# Designing a minibinder against a phage terminase small subunit

An arginine projects from one of the target's helices, with a tryptophan nearby and a largely nonpolar stretch of proline, tyrosine and isoleucine alongside. This site belongs to a P27 family phage terminase small subunit from a Pirellulaceae bacterium.

Target sequence: MKHPPPQHLDEQSRAKWSELLPILERRGDVDGGTMDALSCYCSAWSRWTAAEAKVSELGTVVKSPAGFPVANPYVSIAAAAQRQMRQWALELRLTPKSRGRKAESGEESAVSRILRVMDQQEATA

Starting binder, 65 residues: MSERLRRIIRALRRIIAEEPYDDLSEANRLFEATLERLSLTDADALDRAYMEMVDEFFERLARRR

Computed backbone of the complex, before any changes:
């Protein structure tokens, strides 16, 4: 492997790195910036996965030791990680729609259009 | 790491350490409120740090009698 995963990545992050790096290599899209972005993506992927597992095990609401229902903080952690994955994926052109795009100065992405349509449907429903 | 990020992390650690009812609601509100105001890399770093704090919090609770 010409570009081994950074040492700070955990096992799950390294597996994701090994899955995605060949895609970038095949496109000739490997430089320091894209490797840094891939590292961030893999880290966020691992964090998202771990936080979602905590949510699945504990539920979206948990009991404090005093017995009060409180929001599970892993929900917020997972949501943040998911947003970061999406932004890194767009920068790395890992989604089907982003792979065909030119630089997006002033132009709305396909993902943003889909989200806008969904917001409009929600507002009219 | 930016100075703004350091201040936020310090505030979260203080809130969690001083929590009177062993819940993270105030810390979680601060985390969510500040996350959108950070650069992508600072937001990623905050999310990592907060998960570590939350993991430690629950481990500490599990050790209490």
């Amino acid at each position: 492997m010409k570009h081994p995963p950074p040492q700070h990545l955990d096992e799950q992050s390294r597996a994701k790195w090994s899955e995605l790096l060949p895609i970038l290599e095949r496109r000739g899209d490997v430089d320091g910036g894209t490797m840094d972005a891939l590292s961030c993506y893999c880290s966020a992927w691992s964090r998202w996965t771990a936080a979602e597992a905590k949510v699945s095990e504990l539920g979206t609401v948990v009991k404090s030791p005093a017995g009060f229902p409180v929001a599970n903080p892993y929900v917020s952690i997972a949501a943040a990680a998911q947003r970061q994955m999406r932004q890194w994926a767009l920068e790395l052109r890992l989604t089907p729609k982003s792979r065909g795009r030119k630089a997006e100065s002033g132009e709305e992405s396909a993902v943003s259009r889909i989200l806008r349509v969904m917001d409009q449907q929600e507002a009219t429903a | 790491m930016s100075e703004r990020l350091r201040r936020i992390i310090r505030a979260l650690r203080r809130i969690i350490a001083e929590e009177p009812y062993d819940d993270l609601s105030e810390a979680n509100r601060l985390f969510e409120a500040t996350l959108e105001r950070l650069s992508l890399t600072d937001a990623d770093a905050l999310d990592r740090a907060y998960m570590e704090m939350v993991d430690e919090f629950f481990e500490r609770l599990a050790r209490r009698r």

All structures and effects on binding described here were computed, and none was measured.

The binder laid its third helix across the target's R47, W88 and P73/Y74/I77 patch. Its second helix met the target's S76, and the preceding loop reached P65. Each mutant was compared with the baseline, meaning the best design up to that point. Mutations always refer to the binder.

## Around the target's R47

T41R/R48Q versus the starting design gave a plain predicted advantage to the mutant. The binder's R48 had placed a positive charge beside the target's R47, whereas Q48 hydrogen-bonded to it, plausibly replacing repulsion with attraction. T41 had grazed the target's W88, and R41 only brushed D36, C40 and W88. Neither mutation could take sole credit, and both entered the baseline.

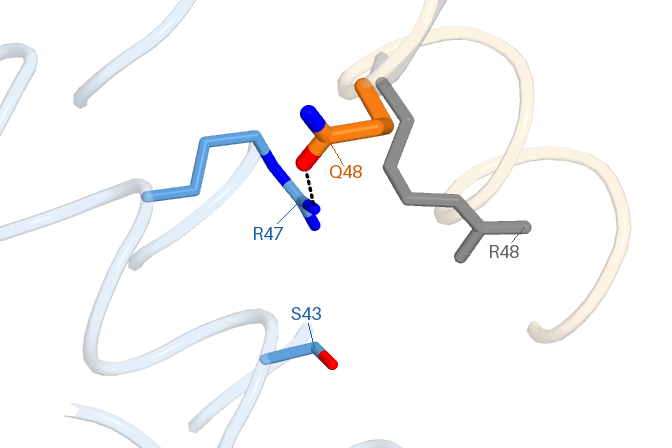
R48Q near the target's S43 and R47, with the old side chain in gray, the new one in orange and target residues in blue. These views use one predicted model apiece and draw its polar contacts as dashes; only those that persist from model to model count as bonds in the text.

The model suggested that F31L/D44K greatly hindered recognition of the target. The binder's F31 had rested against the target's S76, I77 and A80, while D44 formed a salt bridge with R47 and a hydrogen bond with W88. The mutant could not be placed reliably, so its contacts were unknown. A lysine facing an arginine was a likely problem, although shrinking F31 may also have mattered.

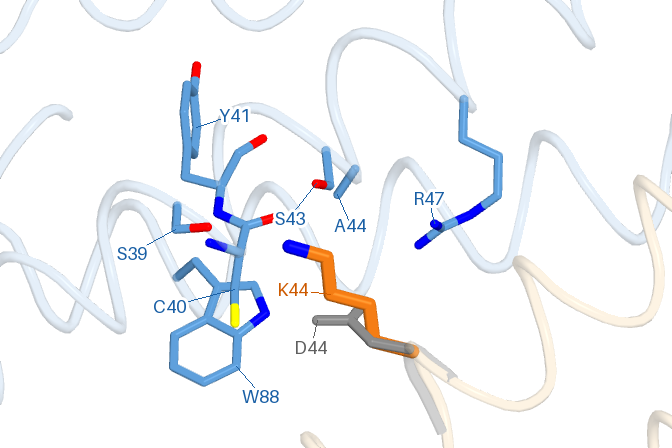
D44K, laid onto the earlier design's pose, near the target's C40, R47 and W88.

D47Y/V54L was worth a look because it sharply impaired predicted binding. The binder's D47 had paired with the target's R47 and hydrogen-bonded to the backbone of A81, and V54 had nestled against P73, Y74 and I77. Again no trustworthy pose emerged. Both replacements were bulkier, so crowding was a reasonable guess.

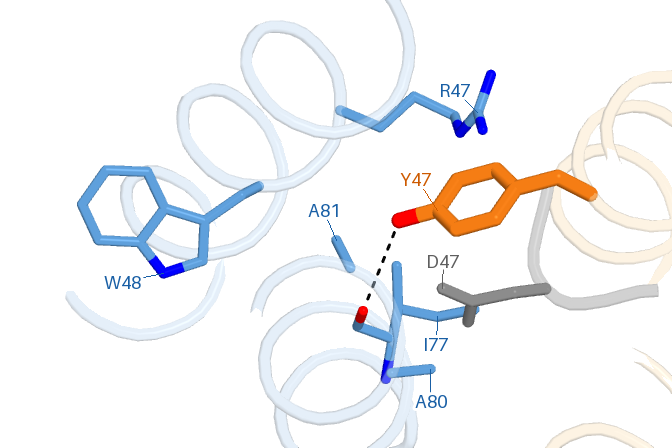
D47Y among the target's R47, I77, A80 and A81.

S25T/D47T/M51L appeared plainly beneficial to predicted binding. The binder's T47 gave up aspartate's salt bridge but still touched the target's R47 and hydrogen-bonded to Q84. L51 kept methionine's contacts with the target's R47, Y74 and I77, losing A50, while position 25 skimmed V70 as before.

Elsewhere, the binder's R41 gained a salt bridge to the target's D36 and settled against W88, and D44 packed against R47. The helix may have seated better as a whole. All three mutations were carried into the baseline.

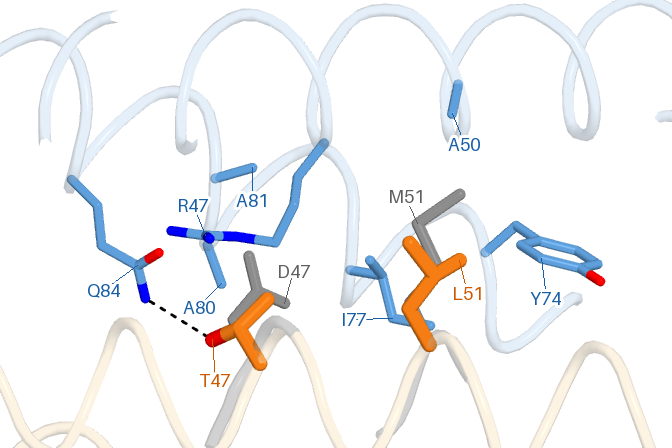
D47T and M51L with the target's R47, Y74, I77 and Q84.

## The proline-rich edge and the adjoining helices

Y21N/L24V versus the baseline was a predicted tie, and the baseline stayed. In the binder's loop, N21 traded tyrosine's contact with the target's A66 for glancing ones with S64 and P65. V24 reached the target's P73 just as leucine had, suggesting that a smaller hydrocarbon sufficed.

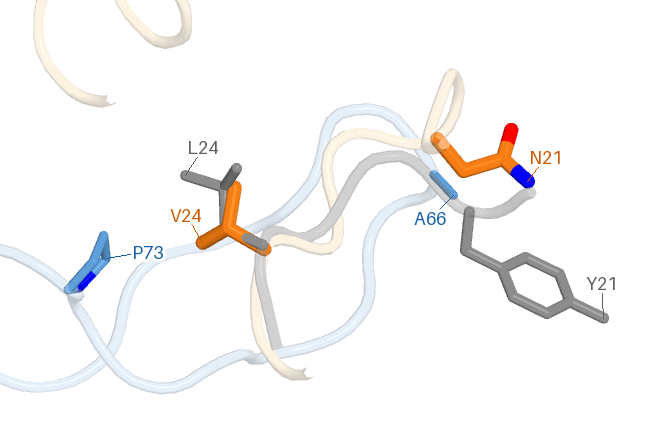
Y21N and L24V beside the target's A66 and P73.

According to the model, E52P/F58L/L61Q hindered recognition. The binder's F58 had spanned the target's V62, P73 and Y74, but leucine reached only Y74. Q61 still met the target's P65. Position 52 made no lasting contact either way, yet proline lacks the backbone NH that a helix needs and may have distorted it. The binder's D44 also lost its hold on the target's W88.

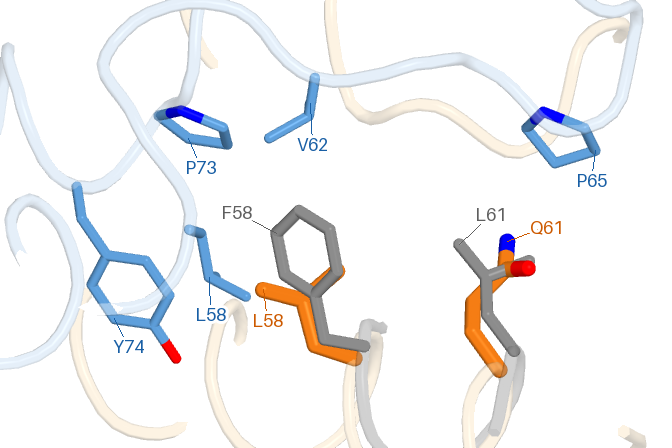
F58L and L61Q with the target's V62, P65, P73 and Y74.

L35Y/T47N/F58W deserved attention because it weakened predicted binding. The binder's Y35 leaned more firmly on the target's A80 than leucine had, and N47 kept the hydrogen bond to Q84 while adding one to the I77 backbone. However, W58 lost the target's P73, F31 lost I77, and D44 no longer packed against R47. Larger side chains may have gained local contacts at the expense of the overall fit.

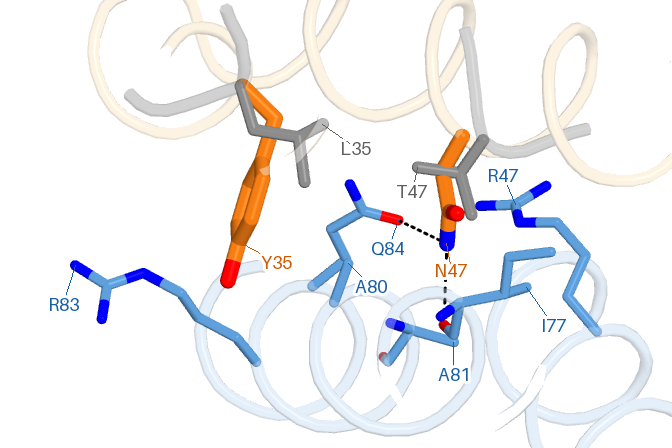
T47N and L35Y near the target's R47, I77, A80 and Q84.

Y21D/D22G/L51M appeared inconsequential for modelled binding and was not kept. Binder positions 21 and 22, previously against the target's A66 and P65, now only brushed P65. Methionine at 51 added contacts with the target's A50 and A51. Unless these effects cancelled, the loop contacts mattered little and either hydrophobic residue suited position 51.

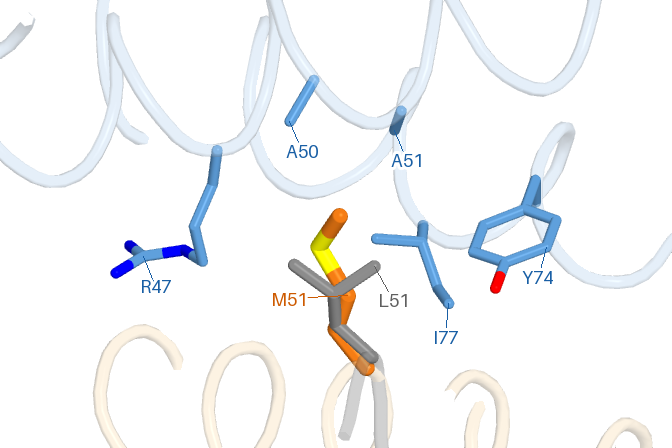
L51M among the target's R47, A50, A51, Y74 and I77.

## The W88 end and the polar flanks

S39W/D44L versus the baseline gave the baseline a large predicted advantage. Binder position 39 stayed clear of the target. L44 touched the target's C40, A44 and R47 and made a backbone hydrogen bond to R47, but aspartate's salt bridge and its hydrogen bond to W88 were gone. As with D44K, losing the carboxylate was the likeliest cause, though neither mutation was tested alone.

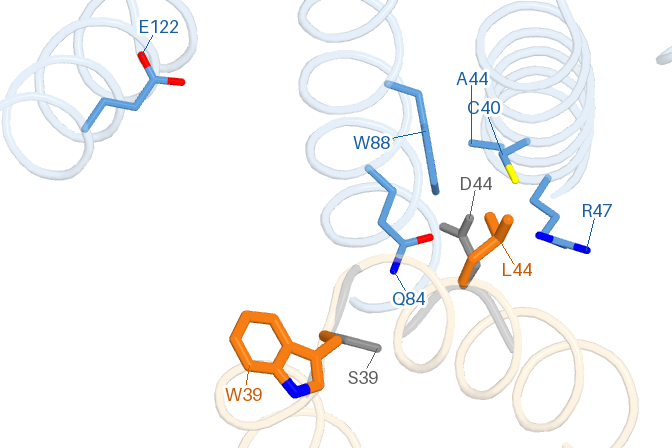
D44L and S39W with the target's C40, R47, Q84 and W88.

The model indicated that E32F/R41F/D55E strongly hindered recognition. The binder's F41 lay against the target's C40 and W88 but could not replace arginine's salt bridge to D36. F32 and E55 still touched the target's S76 and Y74, respectively, without the earlier hydrogen bonds. Preserved packing seemingly did not make up for the lost polar interactions.

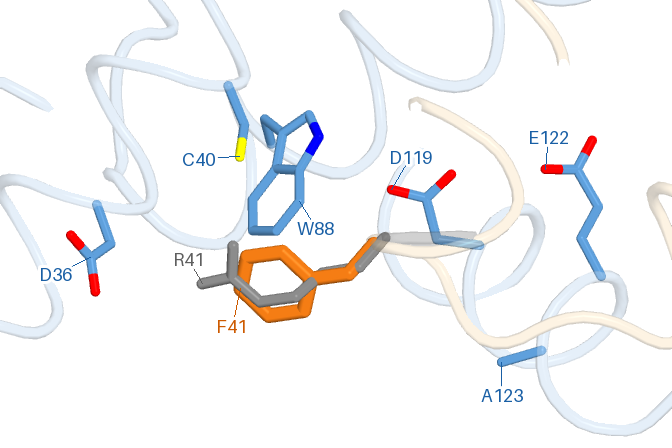
R41F near the target's D36, C40 and W88.

## The rim from P65 to S76

E36D/L61Q was worth examining because it left predicted binding about the same. Binder position 36 had no persistent partner with either acid. Q61 loosened leucine's contact with the target's P65, and the binder's D22 lost that proline too. This tolerance pointed to E52P or F58L as the source of the earlier setback involving L61Q.

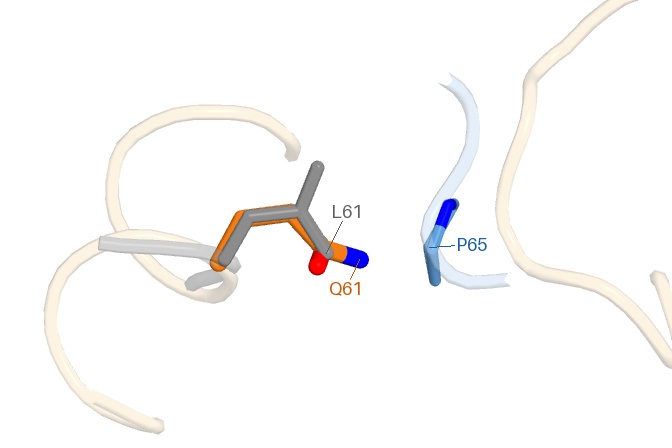
L61Q beside the target's P65.

Y21N/L61Q appeared neutral for computed binding. This time the binder's N21 and Q61 retained the contacts that tyrosine and leucine had made with the target's A66 and P65. Such edge positions may accept polar side chains because they remain partly exposed to water.

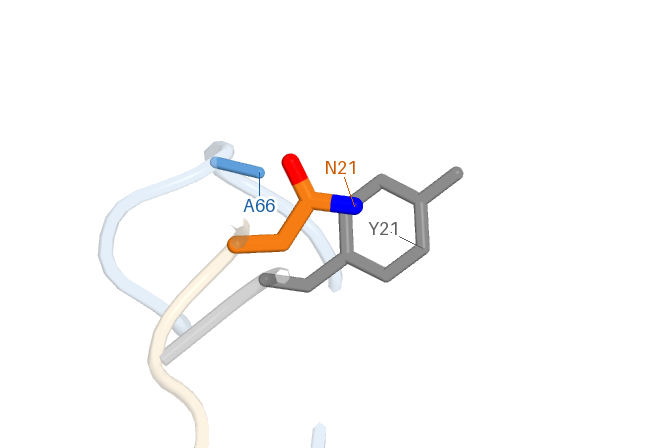
Y21N beside the target's A66.

E32N/R64F versus the baseline was another predicted tie. The binder's N32 preserved glutamate's hydrogen bond to the target's S76, suggesting that a negative charge was unnecessary there. F64 lost arginine's faint contact with the target's P65. None of these three neutral mutants replaced the baseline.

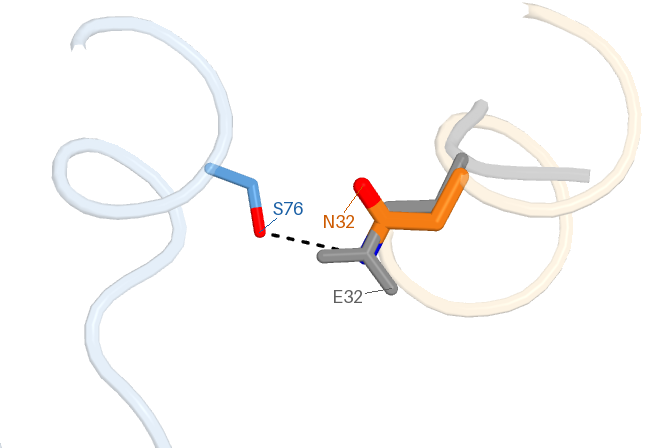
E32N beside the target's S76.

The model suggested that L24A/E32I severely hindered recognition. The binder's A24 fell short of the target's P73, which both leucine and valine had reached. I32 touched the target's S76 but could not hydrogen-bond with its side chain. The binder also shifted, and its D22 left the target's P65, so the pair may have removed supports that held this side in place.

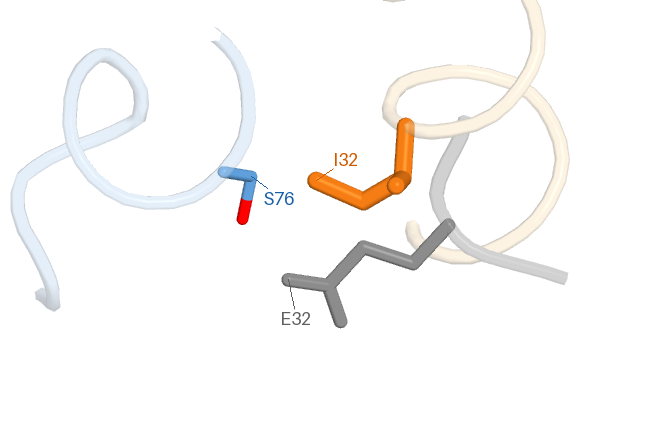
E32I beside the target's S76.

## Along the third helix and its neighbor

L40Y/R41L/F58I merited a look because it greatly impaired predicted binding. The binder's Y40 gained a hydrogen bond to the target's Q87 but lost leucine's contact with Q84. L41 kept the target's W88 without the D36 salt bridge, and I58 kept Y74 without V62 or P73. Both ends of the helix thus lost interactions, and their shares could not be separated.

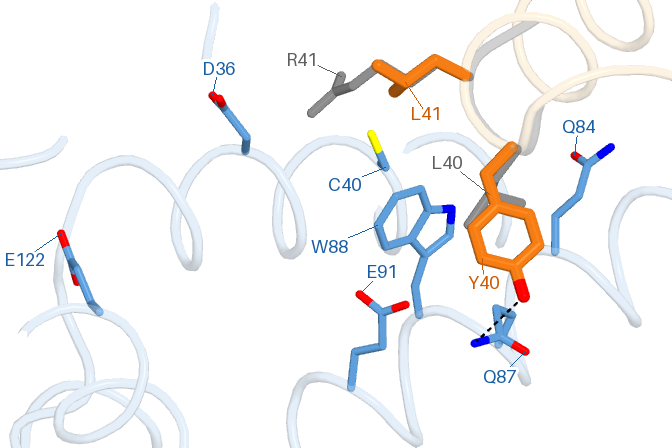
L40Y and R41L with the target's D36, Q84, Q87 and W88.

D22I/E32A/D55P appeared detrimental to predicted binding. The binder's I22 and A32 lost the target's P65 and S76, respectively, and P55 merely grazed Y74, to which aspartate had hydrogen-bonded. The binder's N28 switched its hydrogen bond from the target's S76 to the A71 backbone, and V54 lost I77. A proline disturbing the main binding helix could have contributed.

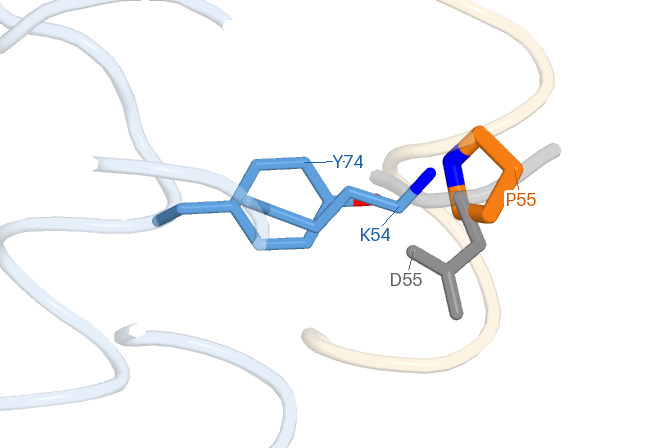
D55P near the target's K54 and Y74.

E32Q/D55F versus the baseline came out level in the prediction and was not adopted. The binder's Q32 touched the target's S76 without a hydrogen bond, and F55 left Y74 to lie against K54. The binder's L24 and F58 picked up the target's V70 and L58, perhaps compensating. Neither lost hydrogen bond was therefore indispensable, which cautioned against blaming earlier setbacks on those bonds alone.

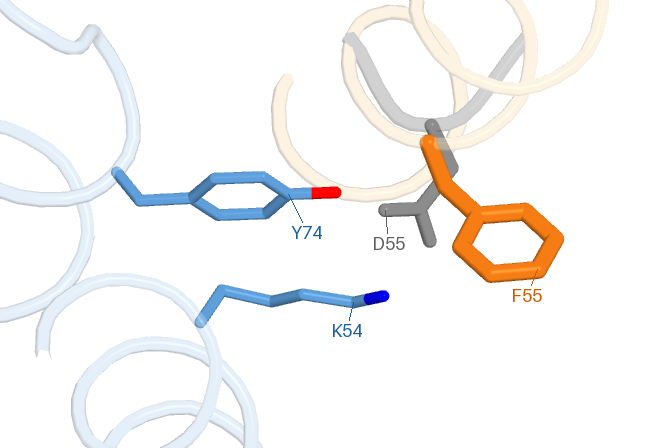
D55F near the target's K54 and Y74.

The model predicted that S2R/F31Y/T47D greatly hindered recognition. Binder position 2 remained away from the target. Y31 kept the target's S76 but lost I77 and A80, perhaps because its hydroxyl suited that nonpolar surface poorly. D47 lost threonine's hydrogen bond to the target's Q84 without regaining its salt bridge to R47, and the binder's R41 separated from the target's D36. Aspartate had worked at this position in the starting design, so its return alone was a doubtful explanation for so large a drop.

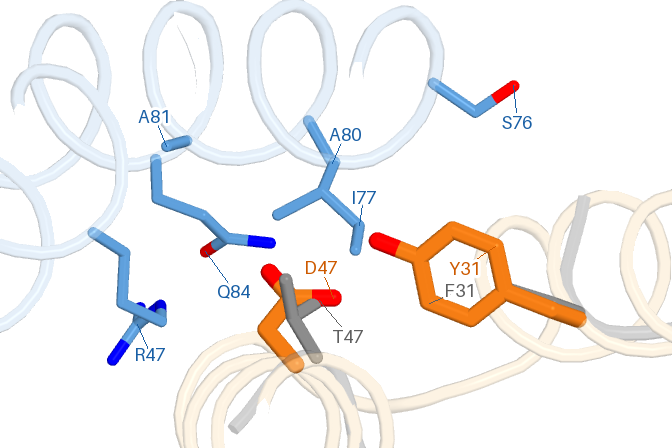
T47D and F31Y with the target's R47, S76, I77, A80 and Q84.

## The whole interface

The best design overall was S25T/T41R/D47T/R48Q/M51L. It was predicted to bind far better than the starting design, with a confidently modelled interface.

Final binder: MSERLRRIIRALRRIIAEEPYDDLTEANRLFEATLERLSLRDADALTQAYLEMVDEFFERLARRR

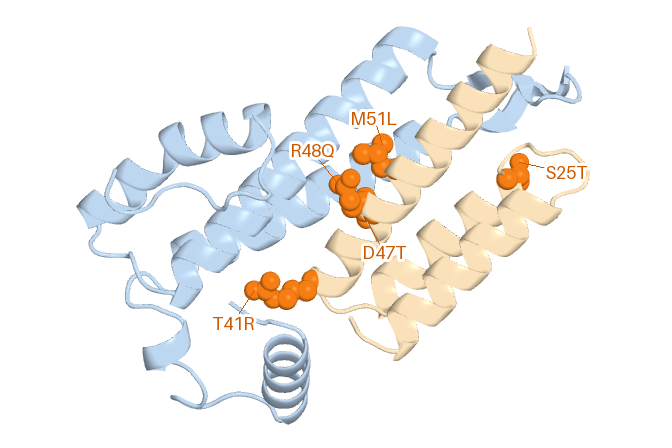
The final complex, with the target in pale blue, the binder in pale orange and side chains that differ from the start as orange spheres.

Since mutations always came in groups, the preferences at individual positions remained inferences. At the charged end, the predictions favored aspartate at binder position 44 to engage the target's R47 and W88, arginine at 41 to reach D36, and leucine at 40 against Q84, Q87 and W88. Beside the target's R47, they favored neutral polar residues, threonine at 47 and glutamine at 48.

On the nonpolar surface, they favored binder F31 against the target's I77 and A80, leucine or methionine at 51, V54 against P73, Y74 and I77, and F58 spanning V62, P73 and Y74. Binder position 24 seemed to need enough hydrocarbon to reach the target's P73, and position 32 fared best with a polar side chain facing S76. Binder positions 21, 22, 61 and 64 were forgiving, and 55 accepted phenylalanine.

The predictions argued against positive charge near the target's R47, hydrophobic replacements at binder positions 32, 41 and 44, extra bulk at 47, the replacements tried for F31 and F58, and proline within the third helix.